# Nanobody substitutions against a DUF1330 domain-containing protein

The target is a DUF1330 domain-containing protein from Betaproteobacteria.

Target sequence: MPAYIVVDTVIKNEAEMEQYKLRAKPLVEKFGGQYLARGGQLVVKEHKLWSPTRIVLLRFDSVKQAEDFYESVEYQELLPVSRKAADRTFLIVEGIE

Starting nanobody, numbered sequentially along the chain: EVQLVESGGGLVQAGGSLRLFCAASGFTLSDALTAWLRQAPGKRREWVALINKHGRTSYADSVKDRFTISRDNAKNTVSLQMNSLKPEDTAIYFCARLIDGEEWLWGQGTQVTVSS

This is the structural model for those sequences.
Amino acid sequence: MPAYIVVDTVIKNEAEMEQYKLRAKPLVEKFGGQYLARGGQLVVKEHKLWSPTRIVLLRFDSVKQAEDFYESVEYQELLPVSRKAADRTFLIVEGIE
Amino acid sequence: EVQLVESGGGLVQAGGSLRLFCAASGFTLSDALTAWLRQAPGKRREWVALINKHGRTSYADSVKDRFTISRDNAKNTVSLQMNSLKPEDTAIYFCARLIDGEEWLWGQGTQVTVSS
Repeated sequence: MPAYIVVDTVIKNEAEMEQYKLRAKPLVEKFGGQYLARGGQLVVKEHKLWSPTRIVLLRFDSVKQAEDFYESVEYQELLPVSRKAADRTFLIVEGIE
Repeated sequence: EVQLVESGGGLVQAGGSLRLFCAASGFTLSDALTAWLRQAPGKRREWVALINKHGRTSYADSVKDRFTISRDNAKNTVSLQMNSLKPEDTAIYFCARLIDGEEWLWGQGTQVTVSS
């Protein structure tokens, strides 16, 4: 079953966000991830649970593979850059297809 | 009370080996991300090795092929086998367990000193 990482971000520092984006992409790809959305136009129809602002959507072949990415030394080393750049919600969800 | 306790540190000559142990009490290590980190004098703490709940391991480039992280679920411990040690591996080694996305529980550390 495929898995999807959904990230909502509120950017705090544009320069740090650019550093994060440059380093994150090759790492996502190294772990077999695929960007399906990366901060494109977001149309919010309802927001009672939360008000998203910038969505990244990644596809992995499984929840395990997505967790292997998040829980790698390389990604954990990148997290301080992400925390300077933005506040975020980061989810892994098992998909249908 | 929840805690992590590191052991197995000491003085070793370059090229030698050491095995570090991290024992957990008050919680289970097998259901979370567990890590070894190290901090050398005058340097920031750096990641060394990770083992996730699925058993997948990940290593810093500087220790890859020399260090092996493993977990013993029956003993609720994580270990770090360190081979081919170099003087630059000298550091305080910390065991850590992920609590929540960003928050980690840390041990107090164990000193590893590698003499030339």

Every structure and outcome here is a model's prediction, and none is an experimental measurement.

## Round 1: S58K

The starting nanobody has no reliable pose, so its CDR2 residue Ser58 has no assignable contacts. What does lysine do here?

Prediction: The substitution is predicted to be harmful. The pose remains uncertain, so contacts cannot explain why. The starting design stays the running best.

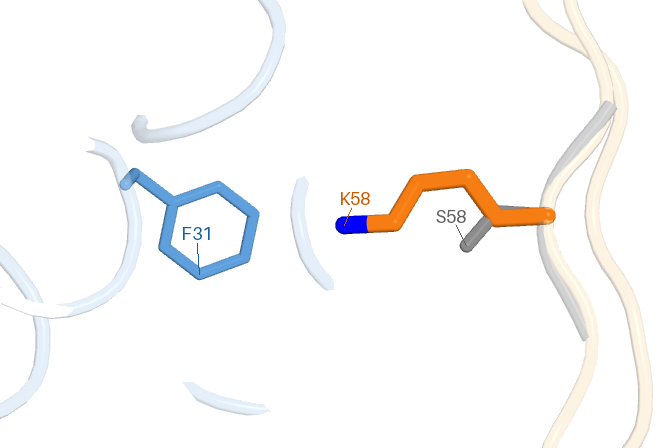
S58K near target Phe31, with the old binder laid onto the new pose; in close-ups, old side chains are gray, new ones orange and target residues blue. Each close-up shows one of several predicted models, with close polar atoms joined by dashes; the discussion ignores those that don't recur across predictions.

## Round 2: H54W

The binder's His54, in CDR2, likewise has no known partners. How does tryptophan compare?

Prediction: The modelled interface improves, and H54W enters the running best. A credible pose appears, with Trp54 lying against the target's helical Lys64 and Glu67 and hydrogen bonding to Glu67. The broad indole probably covers their aliphatic stretches while supplying a polar contact.

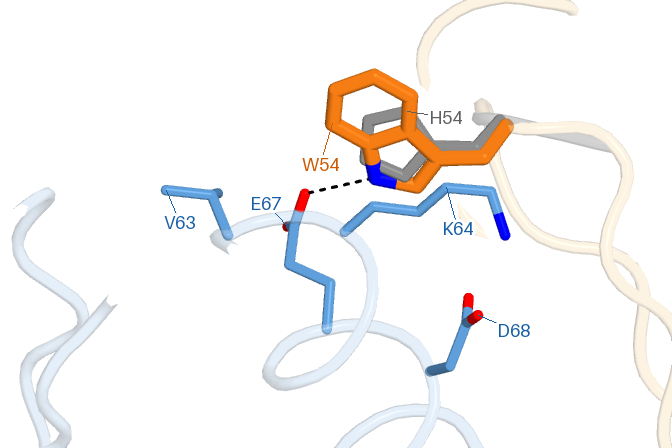
H54W with target Val63, Lys64, Glu67 and Asp68.

## Round 3: K53R

Lys53, in the binder's CDR2, forms a salt bridge with the target's Glu67. What if arginine carries the charge?

Prediction: Predicted binding is stronger, and K53R is carried forward alongside H54W. Arg53 keeps the salt bridge. The contact is of the same kind, but a guanidinium group may meet the carboxylate with better geometry.

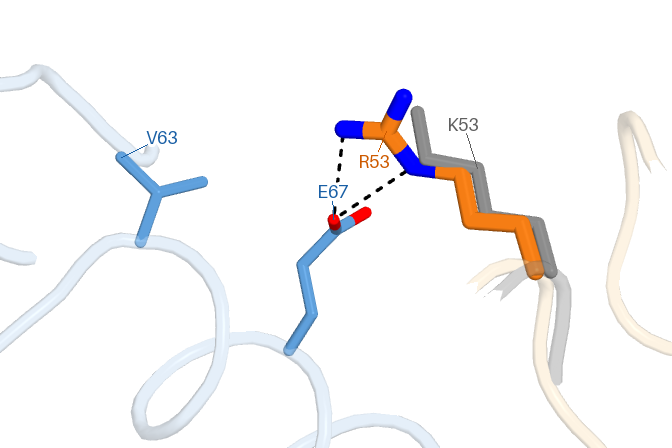
K53R with target Val63 and Glu67.

## Round 4: W54A

The binder's Trp54 now rests on the target's Val63 and Lys64 and hydrogen bonds to Glu67. What happens with alanine?

Prediction: The modelled interface deteriorates sharply, leaving no dependable pose. A methyl group presumably cannot replace the indole's surface or its hydrogen bond. Trp54 stays.

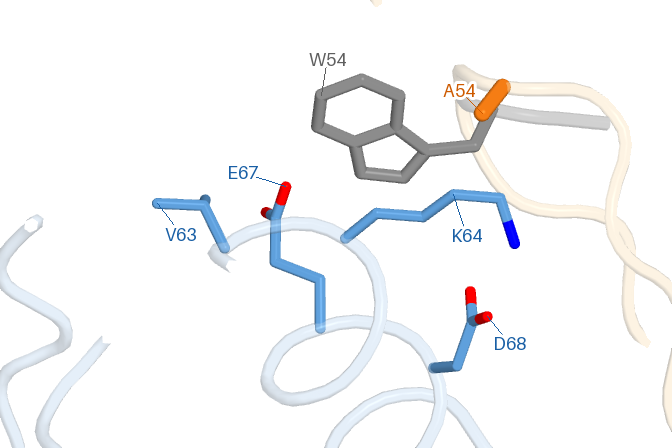
W54A laid onto the earlier pose, with target Val63, Lys64, Glu67 and Asp68.

## Round 5: S58L

The binder's Ser58 sits against the target's Ser72 and Val73, hydrogen bonding to Glu74 and the Val73 backbone. How does leucine fare?

Prediction: Predicted binding is much weaker, and the nanobody can no longer be placed with confidence. Leucine lacks a hydroxyl and probably crowds this close approach to the target's backbone. Ser58 is retained.

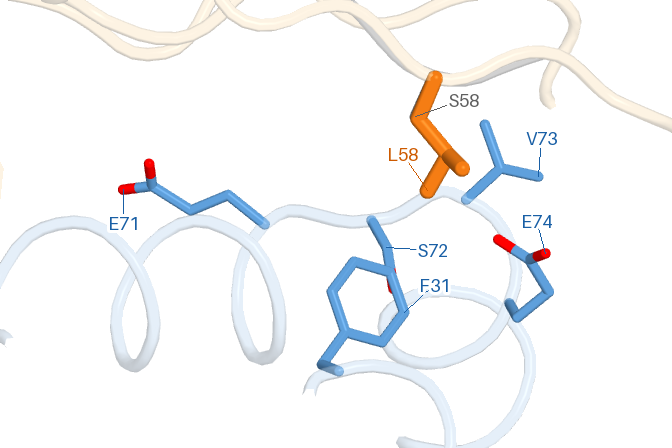
S58L laid onto the earlier pose, with target Glu71, Ser72, Val73 and Glu74.

## Round 6: S58Y

With the binder's Ser58 still contacting the target's Ser72, Val73 and Glu74, what does tyrosine do?

Prediction: This substitution is predicted to be very harmful, and the pose becomes uncertain. Tyrosine has a hydroxyl, but at the far end of a ring that is probably too bulky for the site. The running best stands.

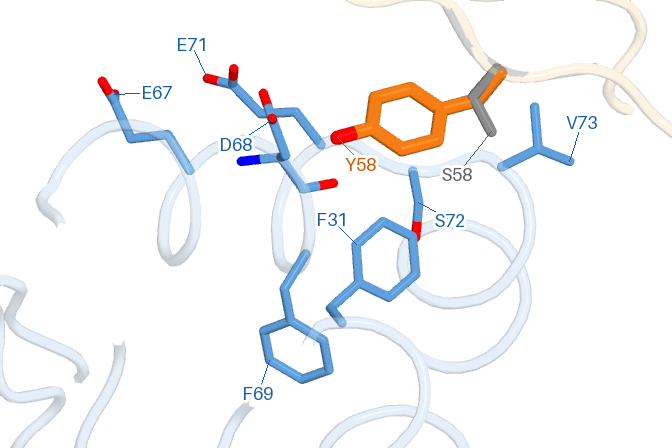
S58Y laid onto the earlier pose, with target Phe31, Glu71, Ser72 and Val73.

## Round 7: W54R

The binder's Trp54 touches the target's Val63, Lys64 and Glu67. What is the effect of arginine?

Prediction: The modelled interface deteriorates badly and has no settled pose. Arginine could in principle pair with Glu67, but it lacks the broad ring surface and may be repelled by Lys64. Trp54 is kept.

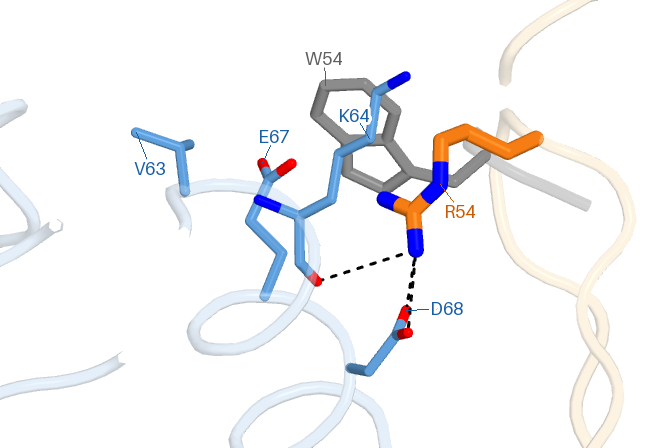
W54R with target Val63, Lys64, Glu67 and Asp68.

## Round 8: N52K

Asn52, in the binder's CDR2, hydrogen bonds to the target's Asp68 and Glu71 and lies against Glu71. What does lysine do between these acids?

Prediction: Predicted binding is far weaker, with no trustworthy pose. Despite its complementary charge, lysine is probably too long for a spot where a short amide reaches both partners. Asn52 remains.

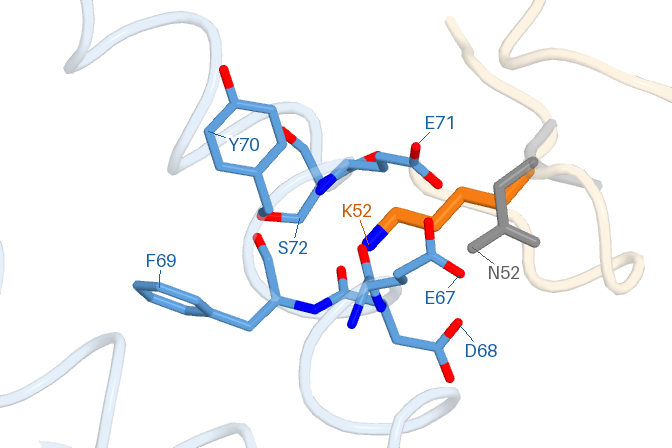
N52K laid onto the earlier pose, with target Glu67, Asp68, Glu71 and Ser72.

## Round 9: S58Q

The binder's Ser58 hydrogen bonds to the target's Glu74 and Val73 backbone. How does glutamine compare?

Prediction: The modelled interface deteriorates greatly, and the pose is lost. Glutamine can also make hydrogen bonds, so taken with leucine and tyrosine, it points to size as the likely limit. The running best keeps serine.

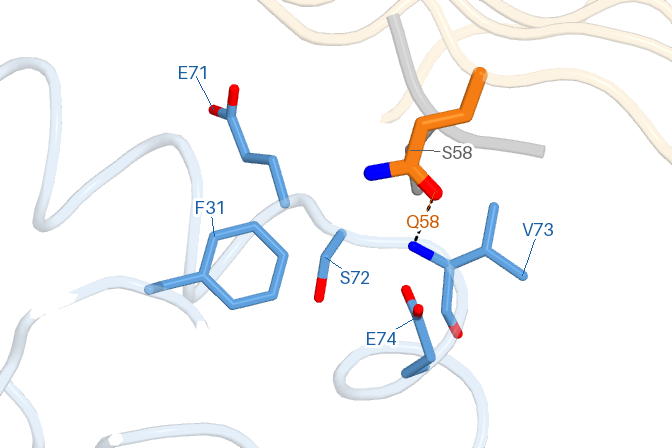
S58Q with target Glu71, Ser72, Val73 and Glu74.

## Round 10: R53T

The binder's Arg53 forms a salt bridge with the target's Glu67. What follows from threonine here?

Prediction: R53T is predicted to be very harmful, leaving the binding mode unresolved. Short and neutral, threonine cannot make the salt bridge that both lysine and arginine form, which likely explains the loss. Arg53 stays.

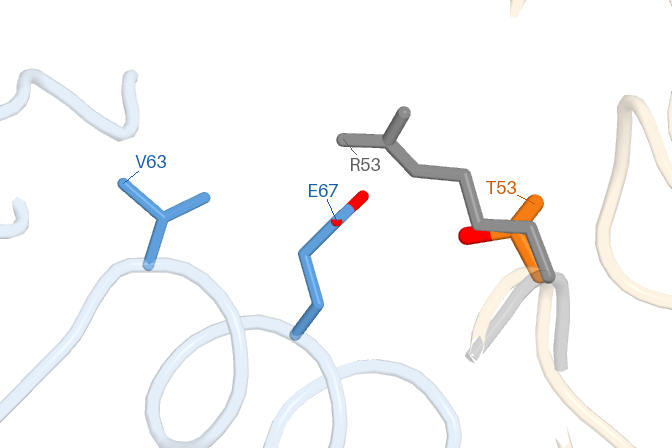
R53T laid onto the earlier pose, with target Val63 and Glu67.

## Round 11: L33I

Leu33, in the binder's CDR1, leans on the target's Glu71. How does its isomer isoleucine fare?

Prediction: Predicted binding is much weaker, and no reliable pose emerges. Isoleucine branches nearer the backbone, so shape may matter here as well as hydrophobicity. Leu33 is retained.

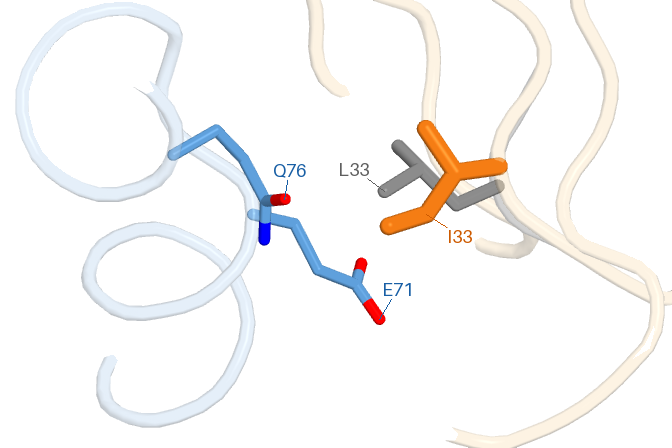
L33I with target Glu71 and Gln76.

## Round 12: R56S

Arg56, in the binder's CDR2, lies against the target's Asp68 in a salt bridge and is also near the positive Lys64. What does serine do?

Prediction: The modelled interface improves greatly, and R56S joins H54W and K53R in the running best. Ser56 hydrogen bonds to both Lys64 and Asp68. Relief of the repulsion from Lys64, together with these bonds, probably outweighs losing the salt bridge and the hydrogen bond from the binder's Ser58 to the target's Glu74.

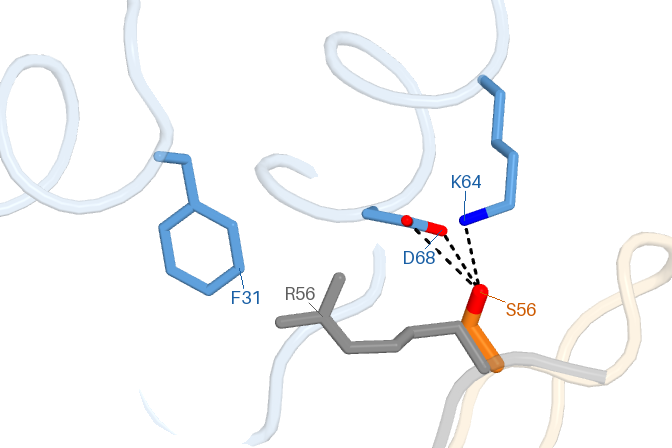
R56S with target Phe31, Lys64 and Asp68.

## Round 13: Y59F

Tyr59, in the binder's CDR2, only grazes the target's Val73. What happens when phenylalanine takes its place?

Prediction: The substitution is predicted to be harmless, though without clear benefit, and is not adopted. Phe59 brushes Val73 just as lightly, suggesting that the hydroxyl contributes little. The binder's Ser58 regains its hydrogen bond to the target's Glu74, to no evident effect.

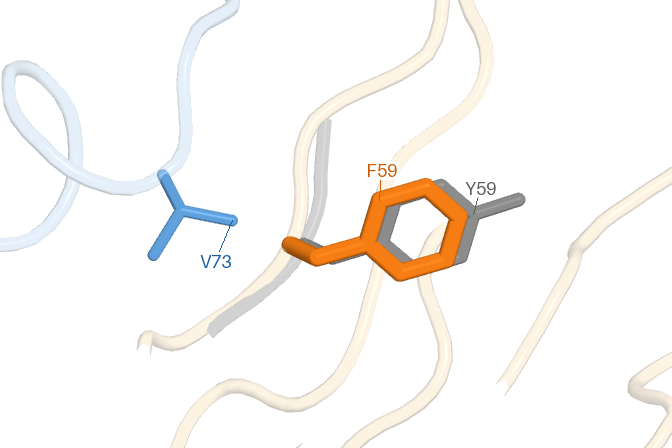
Y59F with target Val73.

## Round 14: E102D

Glu102, in the binder's CDR3, makes only slight contact with the target's Arg83. How does the shorter aspartate compare?

Prediction: Predicted binding is about the same, so Glu102 stays. Asp102 does settle against Arg83 and form a salt bridge. The contacts do not explain why this brings no gain, though a charge pair exposed to water often adds little.

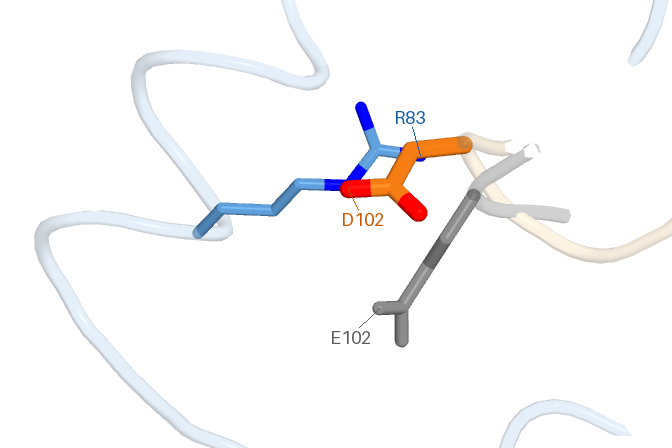
E102D with target Arg83.

## Round 15: W54N

In the running best, Trp54 covers the target's Val63, Lys64 and Glu67 and hydrogen bonds to Glu67. What does asparagine do?

Prediction: The modelled interface deteriorates severely, with no convincing pose. Asparagine can donate hydrogen bonds but offers little surface. Together with histidine, alanine and arginine, this suggests that the site needs the large indole, so Trp54 remains.

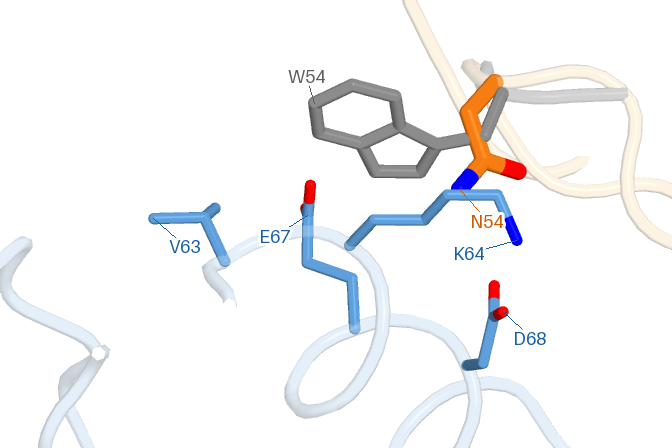
W54N laid onto the earlier pose, with target Val63, Lys64, Glu67 and Asp68.

## Round 16: Y59M

The binder's Tyr59 lightly brushes the target's Val73. What is the effect of methionine?

Prediction: The modelled interface is essentially unchanged, and the running best keeps Tyr59. Met59 makes the same glancing contact. With neither the hydroxyl nor the ring apparently needed, this position is probably peripheral.

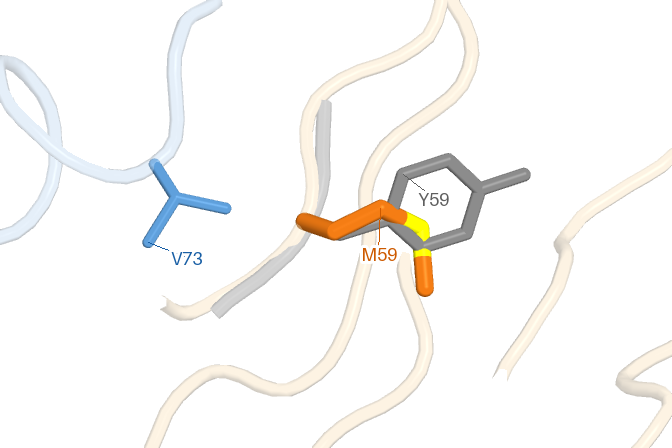
Y59M with target Val73.

## Round 17: L33I

The binder's Leu33 still rests on the target's Glu71. How does isoleucine fare now that the binder carries Ser56?

Prediction: Predicted binding is weaker, though less drastically than before, and Leu33 stays. This time the pose holds: Ile33 contacts Glu71, and the binder's Leu50 gains a contact there too. These contacts do not explain the decline, but isoleucine's branching may fit less well.

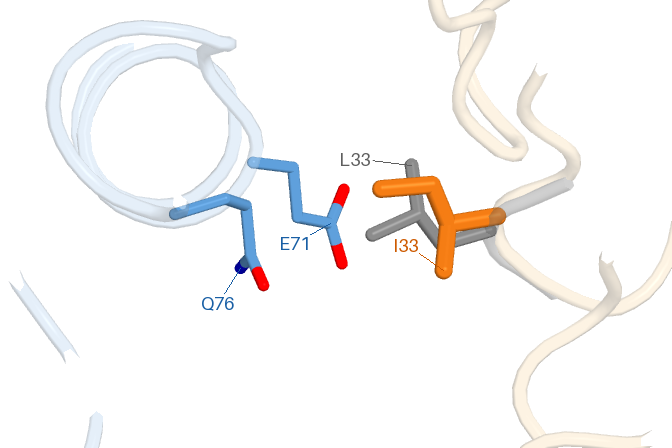
L33I with target Glu71 and Gln76.

## Round 18: L33H

What happens if histidine replaces the binder's Leu33 against the target's Glu71?

Prediction: L33H is predicted to be very harmful, and the nanobody's placement becomes uncertain. A flat, polar ring probably cannot reproduce leucine's fit, consistent with the sensitivity to shape suggested by isoleucine. The running best is unchanged.

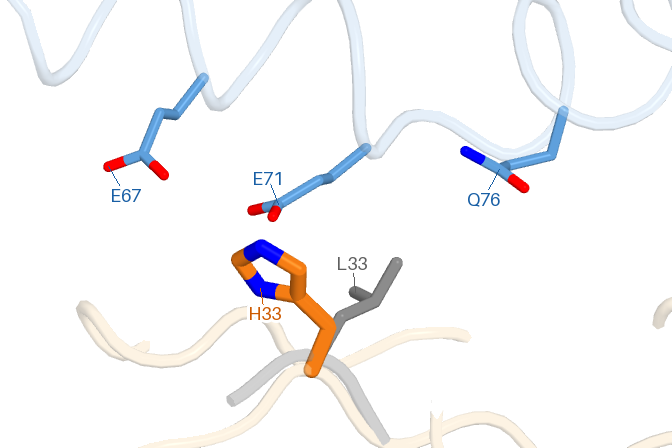
L33H laid onto the earlier pose, with target Glu67, Glu71 and Gln76.

## Round 19: S58E

The binder's Ser58 now touches the target's Ser72 and hydrogen bonds to the Val73 backbone. What does glutamate do?

Prediction: Predicted binding is far weaker, without a dependable pose, and Ser58 is kept. Like every replacement tried here, glutamate is larger than serine and probably crowds the site. Repulsion from the target's Glu71 and Glu74 may add to the cost.

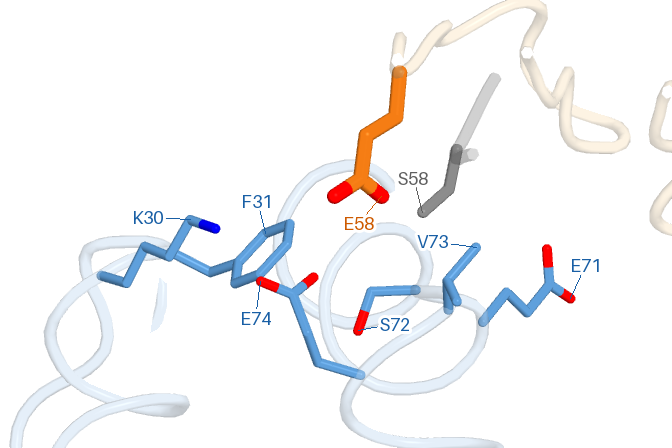
S58E with target Glu71, Ser72, Val73 and Glu74.

## The final design: K53R+H54W+R56S

The best design overall carries K53R+H54W+R56S. Its predicted binding is much stronger than that of the starting nanobody, and its interface is modelled with confidence.

Final sequence: EVQLVESGGGLVQAGGSLRLFCAASGFTLSDALTAWLRQAPGKRREWVALINRWGSTSYADSVKDRFTISRDNAKNTVSLQMNSLKPEDTAIYFCARLIDGEEWLWGQGTQVTVSS

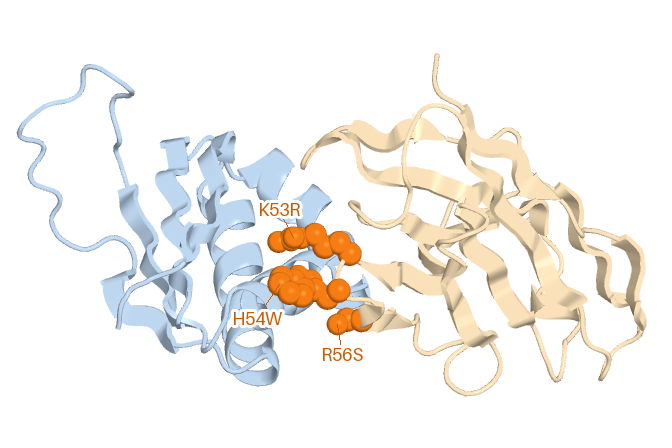
The final complex, with the target pale blue, the binder pale orange and side chains that differ from the start as orange spheres.

## What this target wants from a binder

The predictions favor a binder whose CDR2 fits closely against the largely helical, acid-rich target surface from Val63 to Glu77. Binder position 54 calls for tryptophan, spanning the target's Val63, Lys64 and Glu67. Position 53 favors a long positive side chain paired with Glu67, arginine more than lysine. Short polar side chains suit the rest of this loop: Asn52 for the target's Asp68 and Glu71, Ser56 for Lys64 and Asp68, and Ser58 for Ser72 and the Val73 backbone. In CDR1, leucine is preferred at position 33, against the target's Glu71.

The modelled interface also includes the binder's framework Trp47 on the target's Gln76 and Glu77, its Leu50 on Ser72 and Val73, and its Gly101 backbone hydrogen bonding to Arg83, though none of these binder positions is varied. Binder positions 59 and 102 tolerate the substitutions tried but gain nothing clear from them.

The predictions argue against enlarging binder residue 58, giving up the indole at 54, removing the charge at 53, or putting isoleucine or histidine at 33. They also disfavor adding positive charge simply because the target is acidic: lysine at 52 probably does not fit, and arginine at 56 sits close to the target's own Lys64.